Biochemist: The target is a helix-turn-helix transcriptional regulator from Spirosomataceae, possibly just one domain: MTQLKLTRREQEVLRLIFKEMTTMQIAEELGIKVSTVETHRRNLFRKAGVRSSIGLVKEALRQGF

The starting antibody Fv, numbered sequentially along each chain, is: VH: QVQLQQSGPRLVRPSQTLSLTCAISGDSVSSSEYVWNWIRQSPSRGLEWLGYTYLFGRWSNDYAVSVKSRITVNPDTSRNQFTLQLNSVTPEDTALYYCARDGLSGYFDYWGQGTLVTVSS VL: QSALTQPASVSGSPGQSITISCTGTSSDIGSNNVVSWYQQHPDKAPKVLLYYVSKRASGVSSRFSGSKSGNTASLTISGLQAEDQADYHCSSLAGSDLLVFGGGTKLTVL

Predicted starting complex, target first:
Amino acid sequence: MTQLKLTRREQEVLRLIFKEMTTMQIAEELGIKVSTVETHRRNLFRKAGVRSSIGLVKEALRQGF
Amino acid sequence: QVQLQQSGPRLVRPSQTLSLTCAISGDSVSSSEYVWNWIRQSPSRGLEWLGYTYLFGRWSNDYAVSVKSRITVNPDTSRNQFTLQLNSVTPEDTALYYCARDGLSGYFDYWGQGTLVTVSS
Amino acid sequence: QSALTQPASVSGSPGQSITISCTGTSSDIGSNNVVSWYQQHPDKAPKVLLYYVSKRASGVSSRFSGSKSGNTASLTISGLQAEDQADYHCSSLAGSDLLVFGGGTKLTVL
């Protein structure tokens, strides 16, 4: 029963992952470095216990996102 | 056309709760594209972001450290509005209060008209 | 004290260019492009001019431009006009995911 507790930036990244955006597209959309997006993605994967964007989307939907 | 219309009392006594409302037209408080903020402005401190409410799957809030122990920002989806409650006010909370919409770009594109709130005995 | 430092006032003559600075930390400005600028006339709400350091909001004149270098963002106004006389605020969505503003700059057009 692990509830995702996301920062605002992580929620914004997750929403753009739902839109199937690439890391570079997310970086441009949010006005941040690609490396920063990669850090947010790693944090999302760790918090969700998943290894891929597809896995992340499935877990986020399961949690009501 | 998006408009933010503010309402609430203009005079509040020290130790009371300041409550303000921001009614939204032309958009939905439940939109996952936008973050709904309260900002205040005083001559001594300039513009000061206070907090937000945001819906993405679930409602989230965050608040400025300076007011975090006293503030609540709540959505009201049935009235398409959001509110500010600031508890235990002092004269230092006297300010012009704004509600504002913020998107992914991190800037405030629509602002309410402002509500000058005076905190005094 | 505000989290971002702006000069308290700046002045210029009609037709000139002026620059307003906004200095923060690396997480505020240096490694962060979520920096915006607002114009505020007396008794009015702020109006966004620029976002993402240099992108103009819809309907904003090309006389307004932005840049950053190191931990300092800059707003440049070229071809100053009397109507540009206003307060100018910078903001950042800081690395802590909290919005911060500069102290504001009063621009006087002489």

What is the site like?

Structural biologist: It is largely helical, mixing charged target residues such as Arg8, Glu12, Arg15 and Lys33 with hydrophobic ones such as Leu14, Phe18 and Phe65. The structures and the effects of mutations are all computed, not measured.

Biochemist: What about heavy-chain phenylalanine 56 to valine with aspartate 102 to glutamate?

Structural biologist: The start, our reference, has no reliable pose, so the original contacts are unknown. Computed binding goes down. The variant cannot be placed reliably either, leaving the cause open.

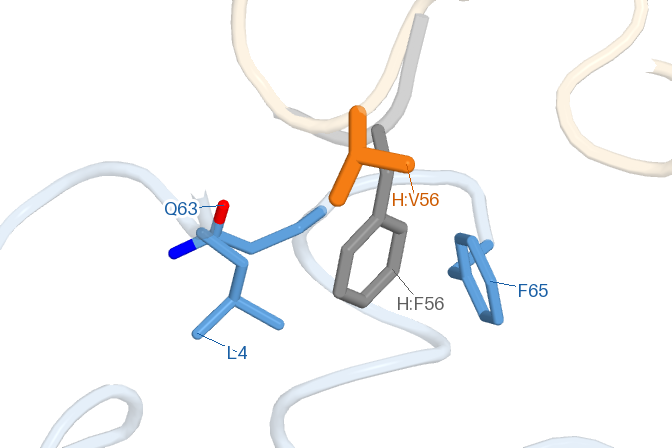
Heavy-chain phenylalanine 56 to valine near target Leu4, Gln63 and Phe65, with the old binder overlaid on the new pose (old side chain gray, new orange, target blue). Throughout, dashed lines are the polar contacts of just the one model drawn; the description keeps to bonds found in a majority of the models.

Biochemist: And heavy-chain serine 32 to glutamine with glycine 57 to isoleucine?

Structural biologist: Again the original contacts are unknown. The pair gives a predicted loss, with no trustworthy pose to explain it.

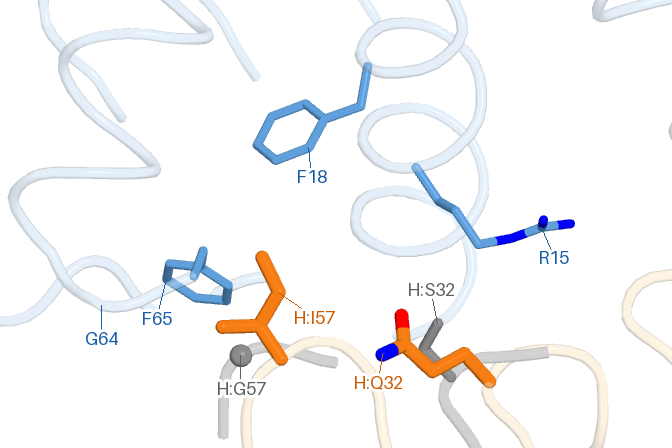
Heavy-chain serine 32 to glutamine and glycine 57 to isoleucine, with target Arg15, Phe18, Gly64 and Phe65.

Biochemist: Light-chain serine 31 to aspartate with asparagine 32 to aspartate?

Structural biologist: Neither original residue has dependable contacts. Computed binding goes up, and this variant becomes the reference. Light-chain Asp31 grazes target Lys33, while light-chain Asp32 rests against target Thr36 and hydrogen-bonds to it. Negative charge near a lysine plausibly helps, though the two mutations' contributions cannot be separated.

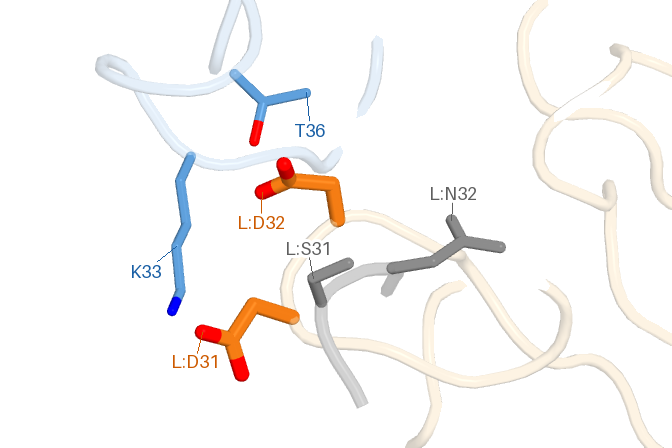
Light-chain serine 31 and asparagine 32 to aspartates near target Lys33 and Thr36, with the old binder overlaid on the new pose.

Biochemist: What happens with heavy-chain phenylalanine 56 to alanine?

Structural biologist: The ring lies against target Leu14, Arg15, Phe18 and Phe65. Removing it is predicted to diminish binding, and the pose becomes uncertain. A methyl group probably cannot cover this largely hydrophobic patch.

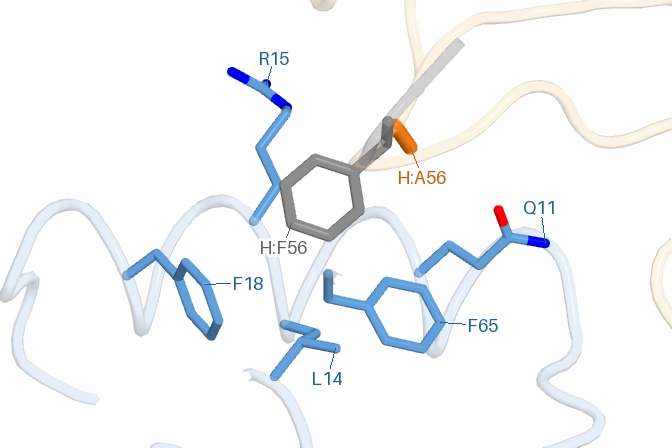
Heavy-chain phenylalanine 56 to alanine, overlaid on the earlier pose near target Leu14, Arg15, Phe18 and Phe65.

Biochemist: Heavy-chain serine 32 to threonine with leucine 104 to proline?

Structural biologist: The serine's backbone hydrogen-bonds to target Arg15, and the leucine, in CDR-H3, contacts target Glu12, Arg15, Glu29 and Leu30. The result is a predicted loss, without a dependable pose. Proline may sacrifice packing or distort the loop, but threonine could also contribute.

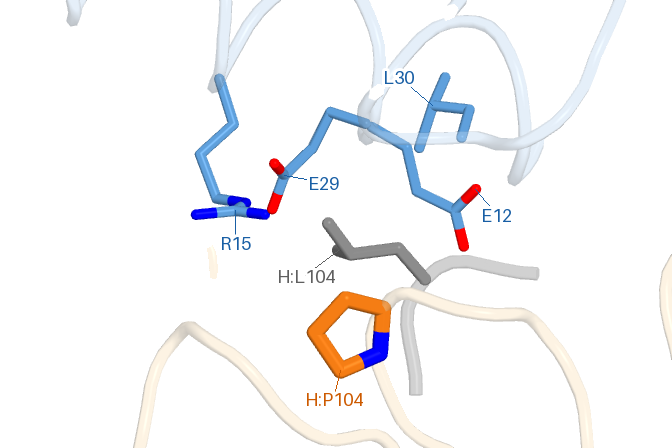
Heavy-chain leucine 104 to proline, overlaid on the earlier pose near target Glu12, Arg15, Glu29 and Leu30.

Biochemist: How about heavy-chain valine 35 to tyrosine?

Structural biologist: This CDR-H1 valine sits against target Arg8. Computed binding goes up sharply, making this the reference. Tyrosine keeps that contact and hydrogen-bonds to target Gln11 and Arg15. Its reach and hydroxyl likely suit this polar surface, outweighing a lost salt bridge between heavy-chain Glu33 and target Arg15. The backbone hydrogen bond from heavy-chain Gly103 also moves from target Arg8 to Arg15.

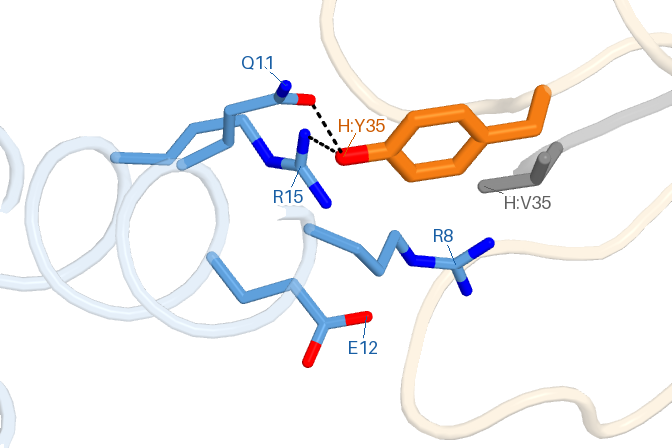
Heavy-chain valine 35 to tyrosine, with target Arg8, Gln11, Glu12 and Arg15.

Biochemist: Heavy-chain serine 32 to leucine?

Structural biologist: Serine bonds to target Arg15 through its backbone. Computed binding is essentially unchanged, so the reference stays. Leucine keeps that bond, which may be why the swap is tolerated.

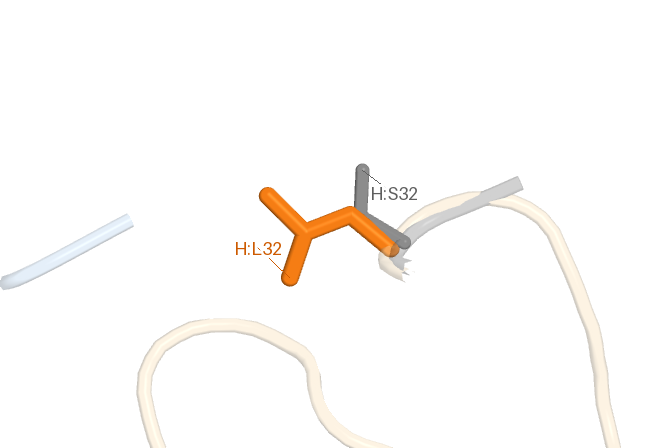
Heavy-chain serine 32 to leucine, with no target residue close enough to draw.

Biochemist: And heavy-chain arginine 58 to isoleucine?

Structural biologist: This CDR-H2 arginine contacts target Gln3 and hydrogen-bonds to the backbone of target Gln63. The mutation is predicted to diminish binding. Only the Gln3 contact survives, suggesting that the long side chain's polar tip matters.

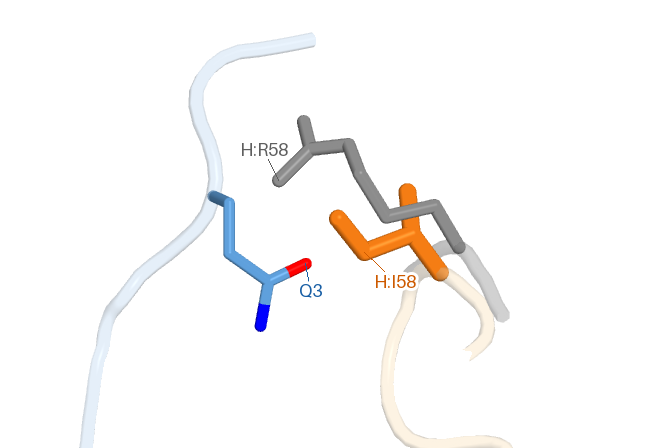
Heavy-chain arginine 58 to isoleucine near target Gln3, with the old binder overlaid on the new pose.

Biochemist: What about heavy-chain glycine 57 to arginine with serine 105 to phenylalanine?

Structural biologist: The glycine brushes target Gly64 and Phe65. The serine hydrogen-bonds to target Arg9, to the backbone of target Leu30 and, through its own backbone, to target Glu12. The predicted loss is large. Arginine reaches target Gln63 and Gly64, while phenylalanine lies across target Arg9, Glu12, Val13, Leu16 and Leu30, keeping only the Glu12 bond. Heavy-chain Tyr35 loses its bond to target Gln11. The added bulk may unsettle the interface, though neither mutation can be singled out.

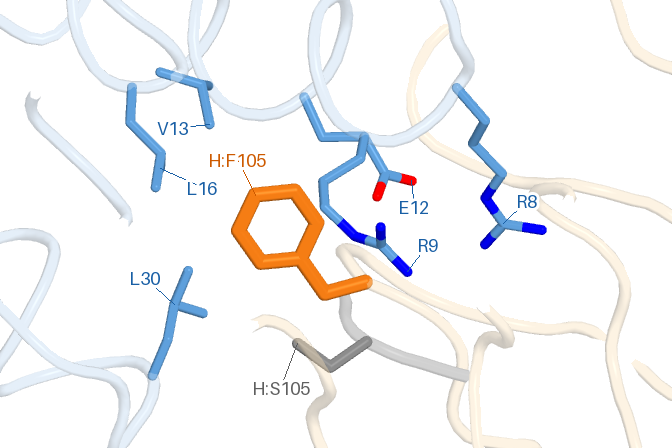
Heavy-chain serine 105 to phenylalanine, with target Arg9, Glu12, Val13, Leu16 and Leu30.

Biochemist: And heavy-chain serine 105 to leucine alone?

Structural biologist: The serine makes those same bonds to target Arg9, Glu12 and Leu30. Computed binding goes down steeply. Leucine presses against target Arg8, Arg9 and Glu12 without hydrogen bonds, and heavy-chain Leu104 loses contact with target Glu12 and Leu30. Both replacements suggest that this position suits a small, polar residue.

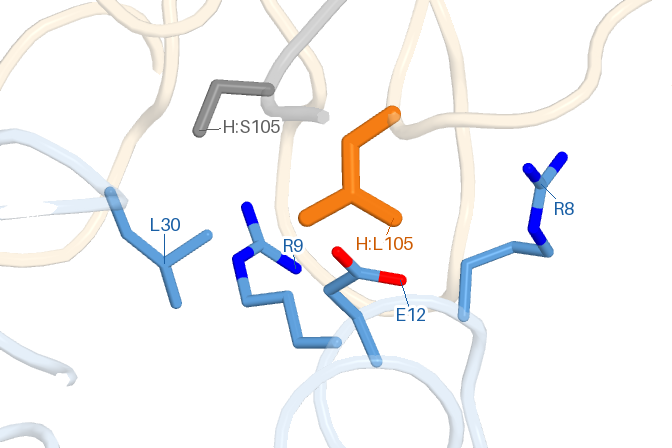
Heavy-chain serine 105 to leucine, with target Arg8, Arg9, Glu12 and Leu30.

Biochemist: What do heavy-chain serine 32 to threonine and leucine 104 to proline do in the current reference?

Structural biologist: Here the serine's backbone bonds to target Arg15, and the leucine touches target Glu12, Glu29 and Leu30. Again there is a predicted loss. Threonine keeps the backbone bond, but proline contacts only target Arg15, and heavy-chain Ser105 loses its bonds to target Arg9 and Glu12. That suggests a reshaped CDR-H3, without isolating proline's effect.

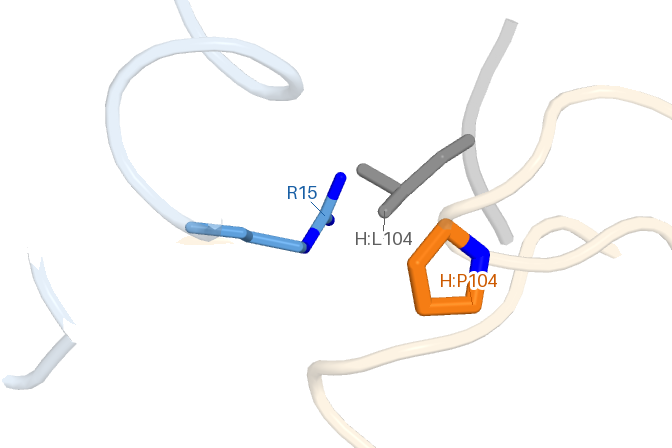
Heavy-chain leucine 104 to proline near target Arg15, with the old binder overlaid on the new pose.

Biochemist: Heavy-chain aspartate 102 to tyrosine with light-chain aspartate 31 to glutamine?

Structural biologist: These aspartates form salt bridges with target Arg8 and Lys33, respectively. Replacing both is predicted to diminish binding greatly, and no reliable pose remains. Lost charge pairing is a likely cause, but either mutation could dominate.

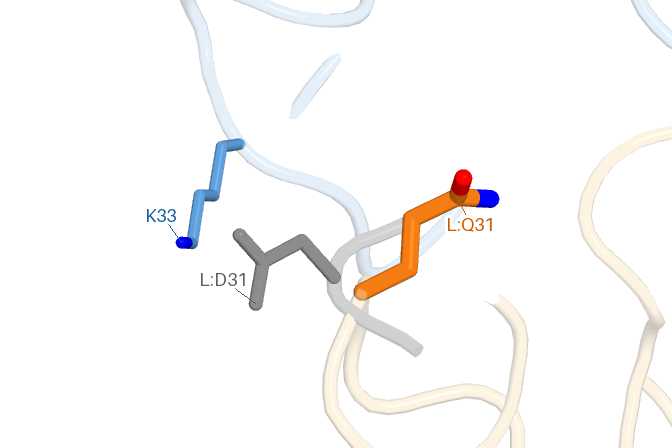
Light-chain aspartate 31 to glutamine, with target Lys33.

Biochemist: How about heavy-chain tyrosine 54 to histidine with glycine 106 to arginine?

Structural biologist: The tyrosine contacts and hydrogen-bonds to target Gln11, while the glycine just reaches target Arg8. A large predicted gain makes this variant the reference. Histidine only skims target Gln11 and Arg15, and heavy-chain Ser60 now bonds to that glutamine. Arginine lies against target Arg8 and forms a salt bridge with target Glu12. That bridge may outweigh repulsion from target Arg8 and Arg9, and the loss of heavy-chain Ser105's bonds to Arg9 and Glu12. Still, the credit belongs to the pair.

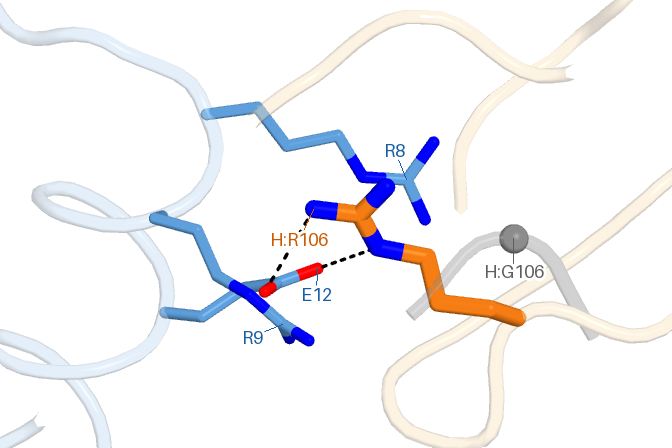
Heavy-chain glycine 106 to arginine, with target Arg8, Arg9 and Glu12.

Biochemist: Heavy-chain serine 32 to glycine?

Structural biologist: The serine still makes its backbone bond to target Arg15. Computed binding goes down. Glycine retains the bond, so the contacts do not explain this. Since leucine is tolerated in an earlier reference, extra loop flexibility is one possibility.

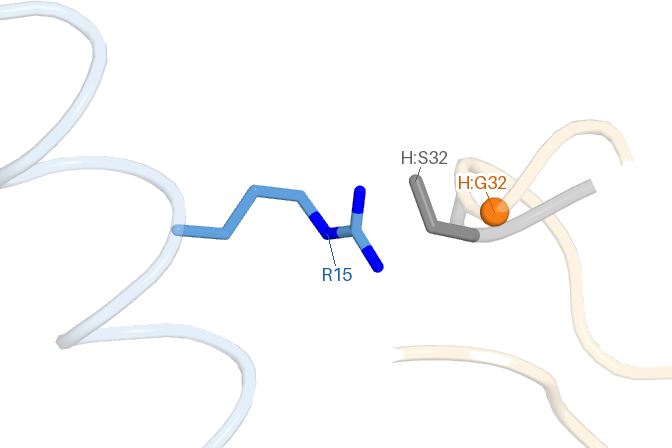
Heavy-chain serine 32 to glycine, with target Arg15.

Biochemist: What about heavy-chain histidine 54 to tyrosine with light-chain aspartate 32 to asparagine?

Structural biologist: The histidine lightly touches target Gln11 and Arg15. The aspartate contacts target Ile32 and hydrogen-bonds to target Thr36 and the Lys33 backbone. Restoring both starting residues brings a large predicted loss. Tyrosine rests on target Gln11, which loses its bond to heavy-chain Ser60, and asparagine holds only target Thr36. At least one of the replaced residues evidently matters, perhaps through those lost bonds.

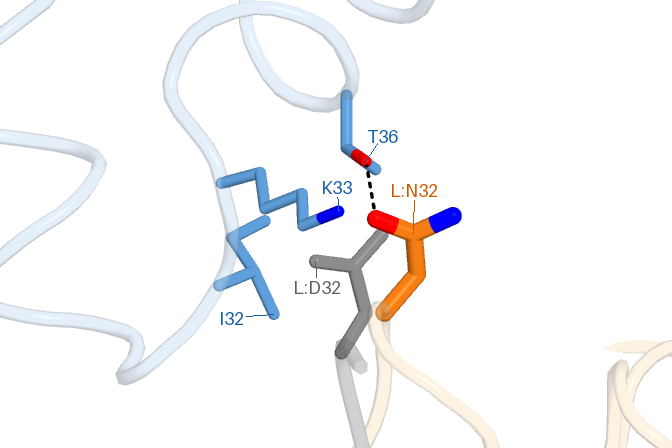
Light-chain aspartate 32 to asparagine, with target Ile32, Lys33 and Thr36.

Biochemist: And heavy-chain phenylalanine 56 to tryptophan?

Structural biologist: Phenylalanine nestles among target Gln11, Leu14, Arg15, Phe18 and Phe65. With tryptophan, computed binding goes down. The larger ring loses Phe18 while keeping the rest. Together with the alanine result, this suggests a patch that fits phenylalanine's size and shape.

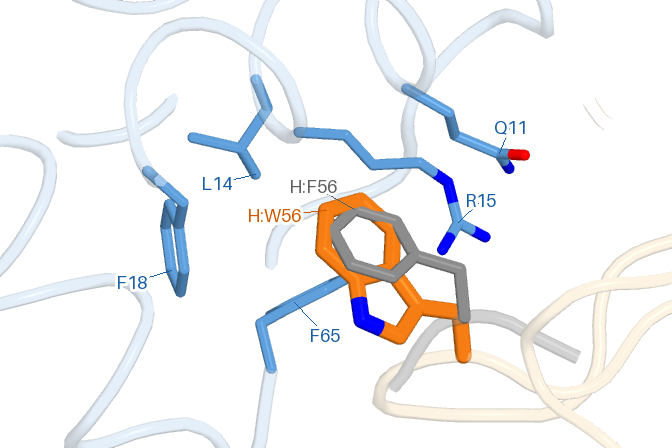
Heavy-chain phenylalanine 56 to tryptophan, with target Gln11, Leu14, Arg15, Phe18 and Phe65.

Biochemist: Heavy-chain glycine 103 to glutamine?

Structural biologist: The glycine's backbone hydrogen-bonds to target Arg8. Computed binding holds about steady, and the reference stays. Glutamine makes the same bond, and its side chain apparently adds little.

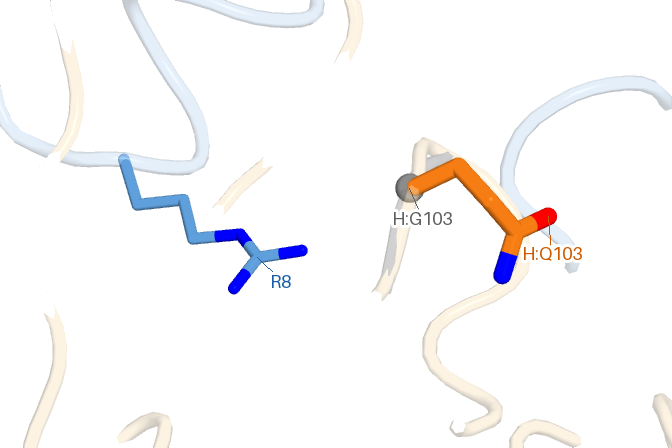
Heavy-chain glycine 103 to glutamine, with target Arg8.

Biochemist: Which design ranks highest overall?

Structural biologist: The one carrying light-chain Asp31 and Asp32 with heavy-chain Tyr35, His54 and Arg106. It has a confidently modelled interface and a large predicted gain over the start: VH: QVQLQQSGPRLVRPSQTLSLTCAISGDSVSSSEYYWNWIRQSPSRGLEWLGYTHLFGRWSNDYAVSVKSRITVNPDTSRNQFTLQLNSVTPEDTALYYCARDGLSRYFDYWGQGTLVTVSS VL: QSALTQPASVSGSPGQSITISCTGTSSDIGDDNVVSWYQQHPDKAPKVLLYYVSKRASGVSSRFSGSKSGNTASLTISGLQAEDQADYHCSSLAGSDLLVFGGGTKLTVL

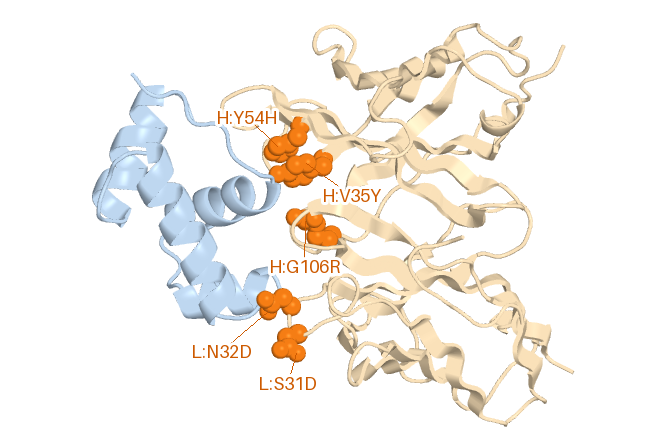
The whole final complex, target pale blue and binder pale orange, with side chains that differ from the start as orange spheres.

Biochemist: So what does this target want from a binder?

Structural biologist: The predictions favor heavy-chain Phe56 on the hydrophobic patch of target Leu14, Phe18 and Phe65, and heavy-chain Tyr35 offering a ring to target Arg8 and a hydroxyl to Gln11. They also favor a long hydrogen-bond donor at heavy-chain 58 and a small, polar residue at heavy-chain 105.

With evidence only from paired mutations, they favor heavy-chain His54, heavy-chain Leu104 against target Leu30, and complementary charges: heavy-chain Asp102 for target Arg8, heavy-chain Arg106 for target Glu12, and light-chain Asp31 and Asp32 near target Lys33.

In the heavy chain, they argue against bulky hydrophobic residues at 105, smaller or larger side chains at 56, isoleucine at 58, glycine at 32 and probably proline at 104.